The target is an IrrE N-terminal-like domain-containing protein from the unclassified Microgenomates group.

Target sequence: MQNARRRAEKILRKYKISTAPINIMKIVKGERLCLVPWSFKGRLEEVYLGDCIGVKKDLPCCQRRELVAHALGHHFLGDGNHCYYATHNHLVLKKQERGAQYFAGFLLIPRALLRKNKKMRPAELADYFCVTEKFVKKRLRLEKALKS

Starting binder: SEELKEAIKDARKFAKEMKEDAEEEEAEIENEVDEELKKNKKRFRRLIKKQIRRLYKEIRKLEKQQ

Here is the predicted structure of the unmutated complex.
């Protein structure tokens, strides 16, 4: 968790990103990754392979942003190629998946910006960061876990 | 082990889904008018096909260990 947080903060500094909503496409372009809309019909919504991120077509913007941030987690944490859904059955893959989810949370909802907006309710934070309320609630649980 | 058998079954299902999705995307690639996006889709298609081959090789190795 702390490793994912530190890495996300380092990347935001690298790309000089300090305001919400986080300009995630600046990171994708800076890393020379290609983002490809793809015909995912099953359970798969995202695949990180080589220098490409394939994302399910026609998703709402907030959901698409969350999937891209998750793929960037695998990219920056050095996890190698990942198919978001199909490789959950191994203990090692579950640990890598948890790390990528933590990274996405800290990337899209940076700690510094969250602290500045402590009075906002989850729905207001979702609008502010351009993510789903579900994503905000997960991120708030991570913040609480950091204090323990 | 039962965990290994379930992982093999899940991996086979996943490989099949990737293959079917890629086959459906073939028409979309041919109809894509944005030349940069078309190029990126073709590159991603190659990566997907390579990954499917790797998954089947891994599945075969695991099945032999059963």
């Amino acid at each position: 968790m702390q490793n994912a947080r530190r890495r996300a903060e380092k990347i935001l500094r690298k790309y000089k990103i300090s305001t919400a909503p986080i300009n995630i496409m600046k990171i994708v372009k800076g890393e020379r990754l290609c983002l490809v809309p793809w015909s995912f019909k099953g359970r798969l919504e995202e695949v990180y392979l080589g220098d490409c991120i394939g994302v399910k077509k026609d998703l709402p913007c907030c959901q698409r942003r969350e999937l891209v941030a998750h793929a960037l987690g695998h990219h920056f944490l050095g996890d190698g190629n990942h198919c978001y859904y199909a490789t959950h059955n191994h203990l090692v893959l579950k640990k890598q998946e948890r790390g990528a989810q933590y990274f996405a949370g800290f990337l899209l909802i940076p700690r510094a910006l969250l602290r500045k907006n402590k009075k906002m309710r989850p729905a207001e934070l979702a609008d502010y960061f351009c993510v789903t309320e579900k994503f905000v609630k997960k991120r708030l649980r991570l913040e609480k876990a950091l204090k323990s | 082990s039962e965990e290994l058998k379930e992982a093999i079954k899940d991996a086979r299902k996943f490989a099949k889904e990737m293959k079917e999705d890629a086959e459906e995307e073939e028409a979309e690639i041919e109809n894509e008018v944005d030349e940069e996006l078309k190029k990126n889709k073709k590159r991603f298609r190659r990566l997907i096909k390579k990954q499917i081959r790797r998954l089947y090789k891994e599945i075969r190795k695991l099945e032999k260990q059963q």

Every structure and binding outcome here is a computed prediction, with no experimental measurement behind it.

## Mutant 1: position 17

Q: Glu17, in the binder's first helix, grazes the target's Gly42, Arg43 and Leu44. Would aspartate in its place change predicted binding?

A: No, essentially not. Asp17 brushes only target Arg43, but keeps the negative charge, which may be what counts. The starting binder remains the current lead.

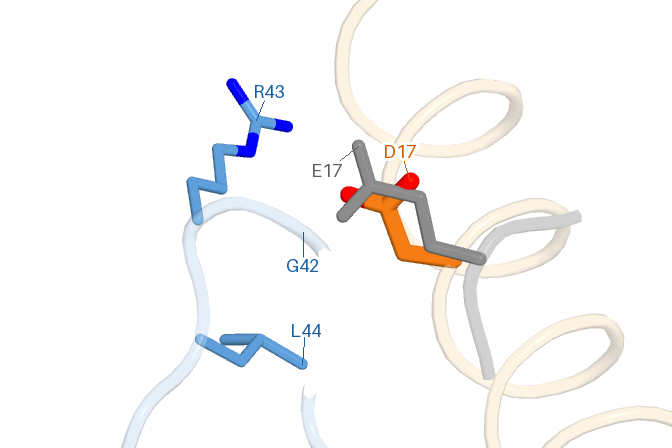
Aspartate in place of Glu17 near target Gly42, Arg43 and Leu44, with the old side chain gray, the new one orange and target residues blue. Here and below, any dashes link polar atoms that lie close in one sampled model; the description keeps to bonds found in a majority of the models.

## Mutant 2: position 17 again

Q: With leucine in place of that same lightly touching Glu17, is predicted binding worse than the current lead's?

A: Yes, it is worse. Leu17 makes no lasting contact, although binder Phe14 gains target Tyr85. Since aspartate was tolerated, an acid probably suits the neighborhood of the target's positive Arg43. The leucine is dropped.

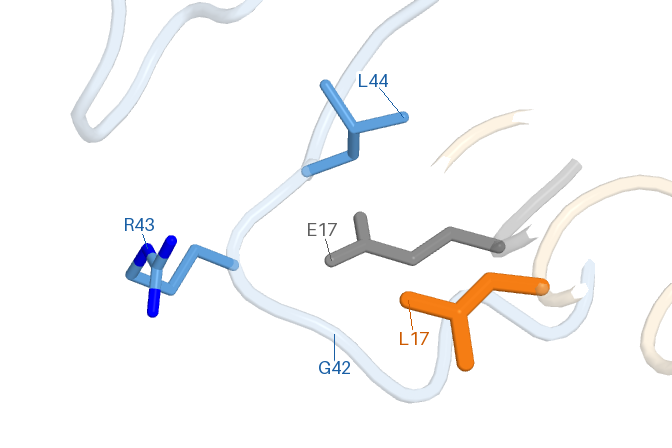
Leucine in place of Glu17, with target Gly42, Arg43 and Leu44.

## Mutant 3: positions 13, 41, 44 and 48

Q: Binder Lys13 lies near target Arg43. In the second helix, Lys41 meets target Val36, Phe44 nestles among Val36, Trp38, Val47, Cys52 and Gly54, and Ile48 touches Leu49. Do glycine in place of Lys13, tryptophan in place of Lys41, isoleucine in place of Phe44 and methionine in place of Ile48 make a stronger or weaker predicted binder?

A: Far weaker, with no reliable placement on the target. Removing the aromatic ring from that hydrophobic patch is a plausible cause, though no substitution is isolated.

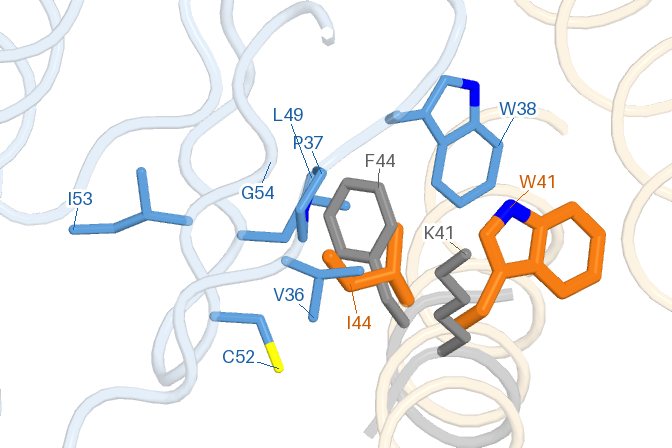
Isoleucine in place of Phe44 and tryptophan in place of Lys41, with target Val36, Trp38, Leu49 and Cys52.

## Mutant 4: position 28

Q: Binder Glu28 forms a salt bridge with target Lys57. How does predicted binding shift, if at all, with leucine in its place?

A: It doesn't appreciably shift. Leu28 only skims target Ser39 and Lys57. The bridge seems dispensable, perhaps because binder Glu25 also pairs with Lys57. The current lead stays.

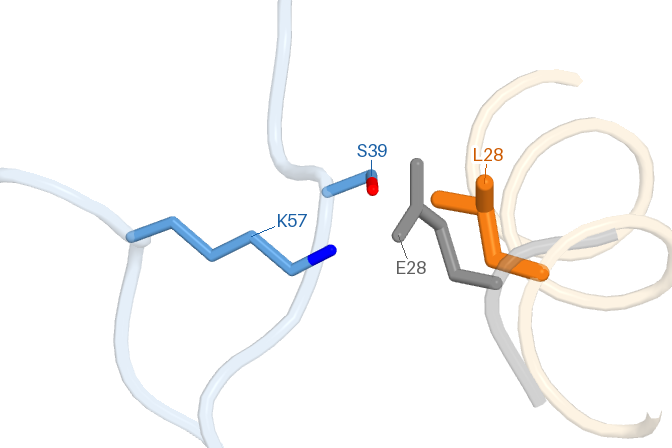
Leucine in place of Glu28, with target Ser39 and Lys57.

## Mutant 5: position 21

Q: Binder Asp21 rests against target Ser39 and Phe40 and hydrogen-bonds to the backbone of target Lys41. With glycine in its place, is predicted binding up, down or flat?

A: Up. Gly21 hardly touches the target, but binder Glu17 now reaches target Lys41 and binder Phe44 reaches Phe40, while binder Glu24 loses its packing against that lysine. Removing the side chain may let the target's loop settle more comfortably. This mutant becomes the current lead.

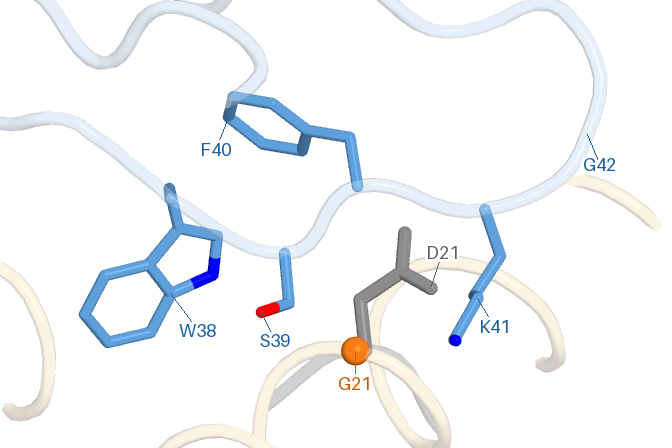
Glycine in place of Asp21, with target residues Trp38 through Gly42.

## Mutant 6: position 48

Q: Binder Ile48 leans on target Leu49. With alanine in its place, is the binder predicted to bind less or more avidly than the current lead?

A: Less avidly. Ala48 scarcely reaches Leu49, and binder Leu37 loses target Pro37. New contacts from binder Met18 and Phe44 don't compensate, suggesting that this spot needs hydrophobic bulk. Ile48 stays.

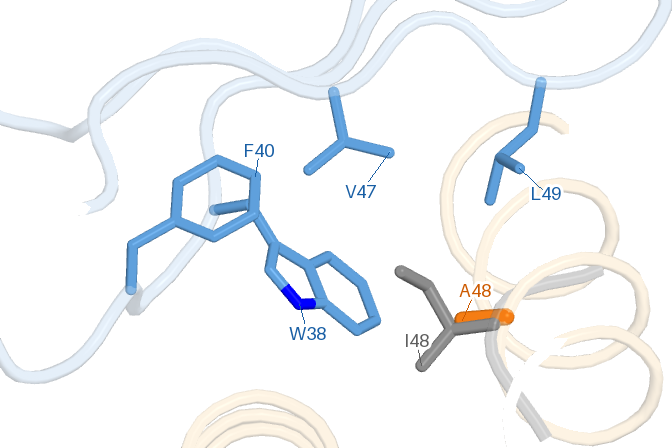
Alanine in place of Ile48, with target Trp38, Phe40, Val47 and Leu49.

## Mutant 7: positions 7, 45, 48 and 51

Q: Binder Ala7 grazes target His90 and Arg45 grazes Trp38. Ile48 and Gln51 both contact target Leu49, with Gln51 also meeting Cys83 and Tyr84. Would phenylalanine in place of Ala7, lysine in place of Arg45, arginine in place of Ile48 and glutamate in place of Gln51 alter predicted binding?

A: Yes, it becomes much weaker. The binder shifts, none of the new residues holds a contact, and binder Glu25 loses a hydrogen bond to target Ser39. Putting charges beside the greasy Leu49 may contribute.

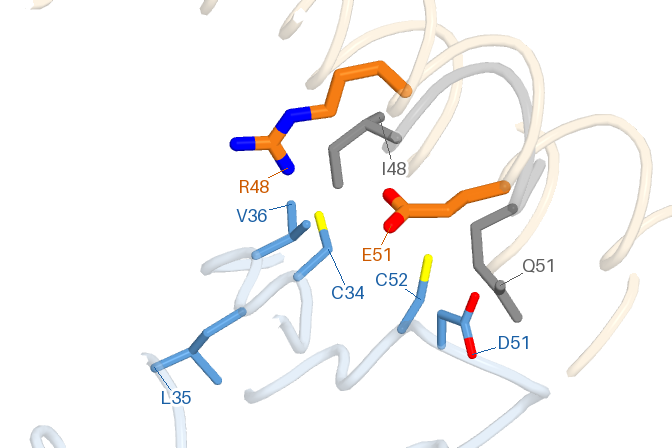
Glutamate in place of Gln51 and arginine in place of Ile48, with the old binder laid onto the new pose near target Cys34, Val36, Asp51 and Cys52.

## Mutant 8: positions 17, 18, 36 and 43

Q: Binder Glu17 contacts target Lys41, Met18 brushes Leu44, and Glu36 has no stable partner. Binder Arg43 bridges to target Asp51 and touches Cys52. With aspartate in place of both Glu17 and Glu36, leucine in place of Met18 and lysine in place of Arg43, is predicted binding worse?

A: No, it is better. Asp17 and Leu18 both sit against target Leu44, Lys43 keeps arginine's contacts, and Asp36 stays unengaged. Binder Glu24 regains its packing with target Lys41. A snugger fit around Leu44 may explain the gain, but no single substitution can take credit. All four enter the current lead.

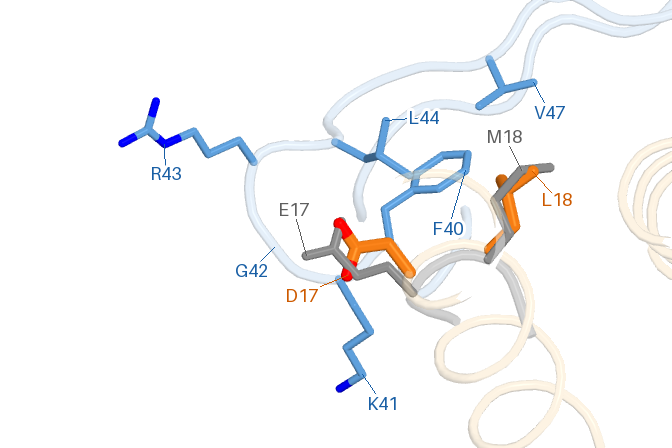
Aspartate in place of Glu17 and leucine in place of Met18, with target Phe40, Lys41 and Leu44.

## Mutant 9: position 13

Q: Binder Lys13 now only skims target Gly42. Does arginine in its place give a stronger or weaker predicted binder?

A: Neither; it is comparable. Arg13 finds no lasting partner, as fits a peripheral position. Lys13 stays.

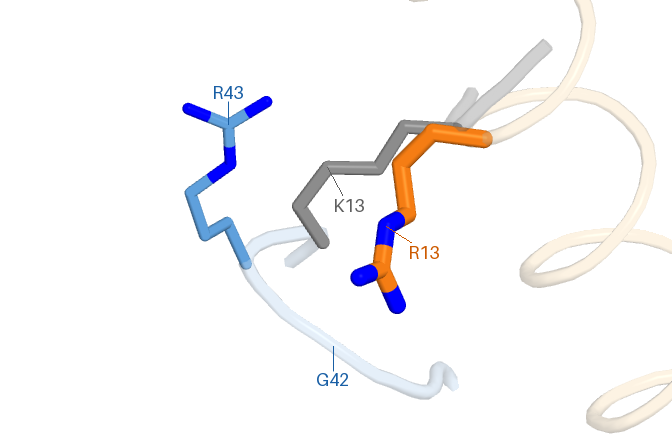
Arginine in place of Lys13, with target Gly42 and Arg43.

## Mutant 10: positions 11, 20, 25 and 37

Q: Binder Ala11 has no stable contact, Glu20 brushes target Lys41, and Leu37 touches Pro37. Binder Glu25 lies against target Trp38, hydrogen-bonds to Ser39's side chain and backbone, and bridges to Lys57. How does predicted binding shift with glycine in place of Ala11, arginine in place of Glu20 and tyrosine in place of both Glu25 and Leu37?

A: Sharply downward. The binder moves, Tyr37 loses target Pro37, and Tyr25 keeps only Trp38. Losing the glutamate's polar network is a likely contributor.

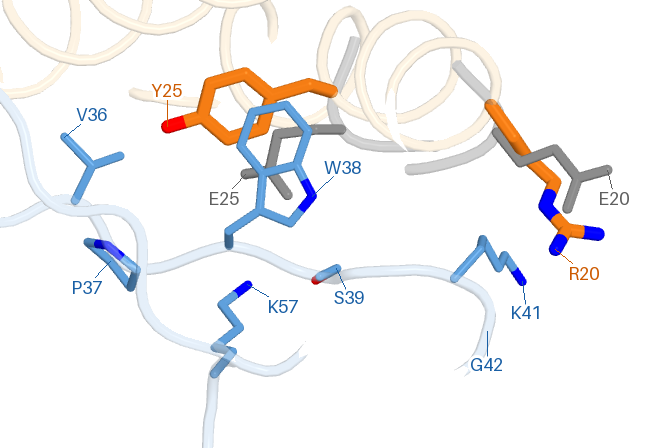
Tyrosine in place of Glu25 and arginine in place of Glu20, with target Trp38, Ser39, Lys41 and Lys57.

## Mutant 11: position 14

Q: Binder Phe14 sits against target Leu44 and Tyr85. With tyrosine in its place, is predicted binding up, down or flat?

A: Flat. Tyr14 keeps target Leu44 and trades Tyr85 for Tyr84, so either ring appears to serve. Phe14 stays.

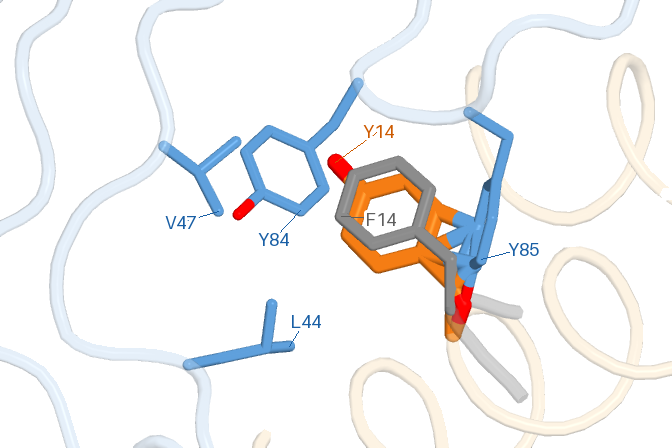
Tyrosine in place of Phe14, with target Leu44, Tyr84 and Tyr85.

## Mutant 12: positions 14, 21, 37 and 51

Q: Binder Phe14 touches target Leu44 and Tyr85, Gly21 skims the Ser39 loop, Leu37 meets Pro37, and Gln51 meets Leu49. With tyrosine in place of Phe14, proline in place of both Gly21 and Leu37, and methionine in place of Gln51, is the binder expected to bind less or more avidly?

A: Much less avidly, and no dependable complex emerges. Tyr14 was harmless alone, so suspicion falls mainly on the prolines, which could disrupt both helices.

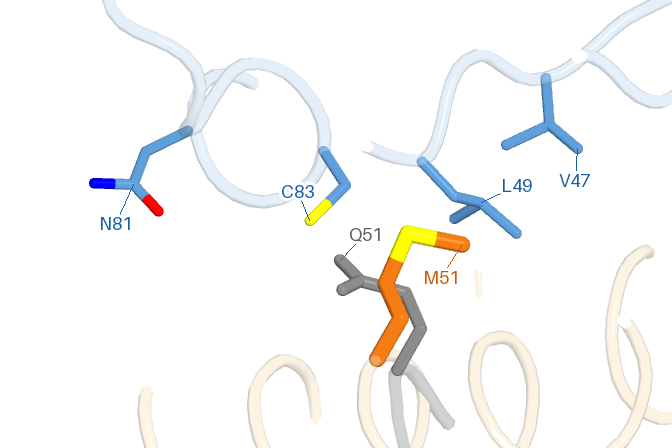
Methionine in place of Gln51, with target Val47, Leu49, Asn81 and Cys83.

## Mutant 13: position 47

Q: Binder Leu47 covers target Leu49 and Cys52. Would lysine in its place change predicted binding?

A: No, essentially not. Lys47 keeps both contacts, presumably through its hydrocarbon stem, and adds a salt bridge to target Asp51. Binder Asp17 and Leu37 lose contacts, perhaps offsetting that. Leu47 stays.

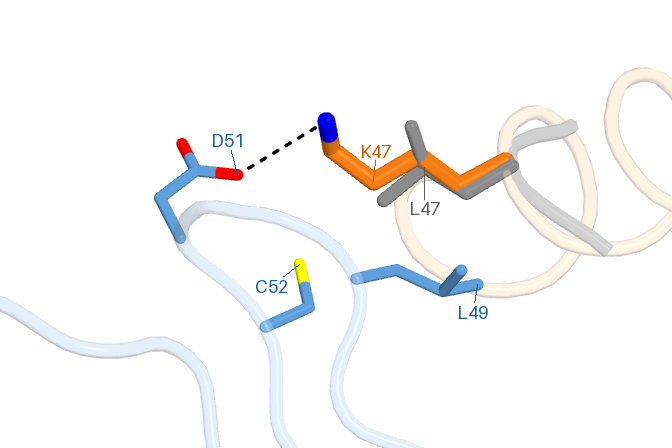
Lysine in place of Leu47, with target Leu49, Asp51 and Cys52.

## Mutant 14: positions 41, 44, 48 and 51

Q: Binder Lys41 touches target Val36 and Trp38, Phe44 fills the adjoining hydrophobic patch, and Ile48 and Gln51 flank Leu49. With tyrosine in place of Lys41, asparagine in place of Phe44, leucine in place of Ile48 and isoleucine in place of Gln51, is predicted binding worse?

A: Yes, far worse, with no trustworthy binding arrangement. Small, polar asparagine seems a poor substitute for the ring. As in mutant 3, though, positions 41 and 48 change too, so the blame is uncertain.

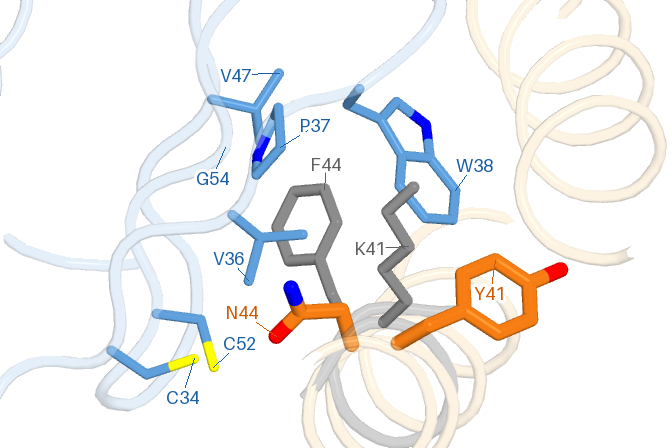
Asparagine in place of Phe44 and tyrosine in place of Lys41, laid onto the earlier design's pose near target Val36, Trp38, Val47 and Cys52.

## Mutant 15: positions 7, 17, 24 and 25

Q: Binder Ala7 has no stable contact, Asp17 touches target Lys41 and Leu44, Glu24 bridges to Lys41, and Glu25 bonds to Ser39 and Lys57. Do leucine in place of Ala7, asparagine in place of Asp17, glutamine in place of Glu24 and methionine in place of Glu25 make a stronger or weaker predicted binder?

A: Much weaker. Leu7 gains target His90, but Asn17 loses Leu44, Gln24 swaps its salt bridge for a hydrogen bond, and Met25 makes no polar bonds. Neutralizing the acids facing the target's lysines is probably costly.

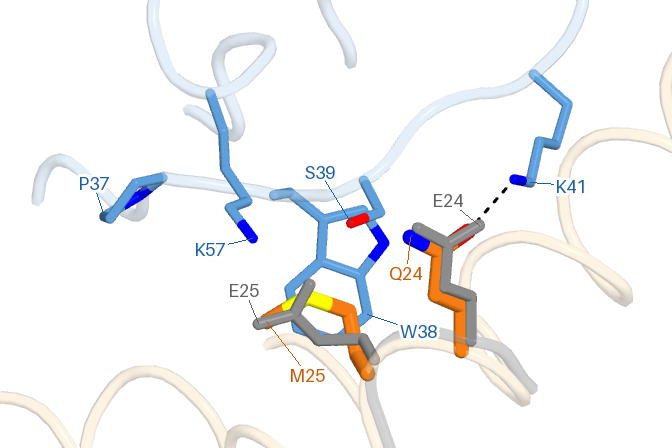
Methionine in place of Glu25 and glutamine in place of Glu24, with target Trp38, Ser39, Lys41 and Lys57.

## Mutant 16: positions 18, 20, 25 and 47

Q: Binder Leu18 contacts target Leu44, Glu20 grazes Lys41, Glu25 holds Ser39 and Lys57, and Leu47 covers Leu49 and Cys52. How does predicted binding shift with isoleucine in place of Leu18, glutamine in place of Glu20, alanine in place of Glu25 and methionine in place of Leu47?

A: Steeply downward. Met47 keeps its partners and adds target Asp51, but Ile18 moves to Phe40, Ala25 retains only Trp38, and binder Glu24's packing loosens. Every mutant lacking Glu25 fares badly, which implicates it, although it never changes alone.

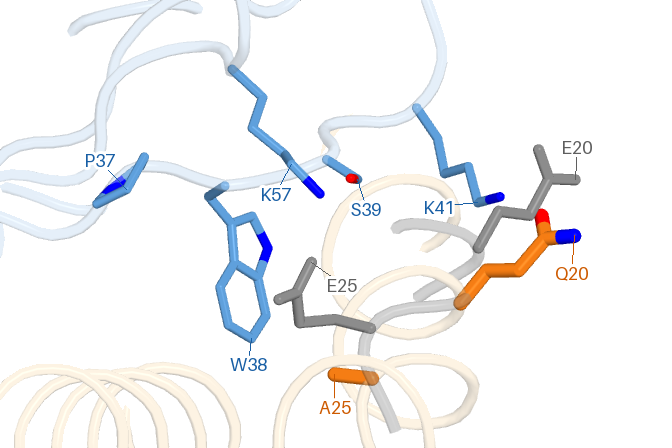
Alanine in place of Glu25 and glutamine in place of Glu20, with target Trp38, Ser39, Lys41 and Lys57.

## What the target wants

The best design is mutant 8, predicted to bind better than the starting binder. It carries Asp17, Leu18, Gly21, Asp36 and Lys43.

Final sequence: SEELKEAIKDARKFAKDLKEGAEEEEAEIENEVDEDLKKNKKKFRRLIKKQIRRLYKEIRKLEKQQ

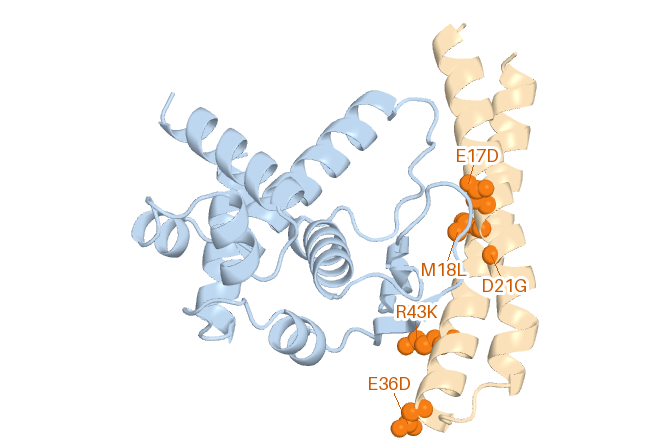
The final complex, with the target pale blue, the binder pale orange and side chains that differ from the start as orange spheres.

On the binder's first helix, the predictions favor acids at 17, 24 and 25, facing the target's Lys41, Ser39 and Lys57, with glycine rather than aspartate at 21. An aromatic ring at 14 and leucine at 18 cover target Leu44.

On the second helix, they favor Phe44 in the patch around target Val36, Trp38 and Val47, hydrophobic bulk at 48 against Leu49, and a positive residue at 43 beside Asp51. Binder positions 13, 28 and 47 allow some freedom.

The predictions argue against leucine at 17 and alanine at 48. With less certainty, since these substitutions come only in groups, they also discourage replacing Glu25 or Phe44, placing charges at 48 and 51, and putting proline in either helix.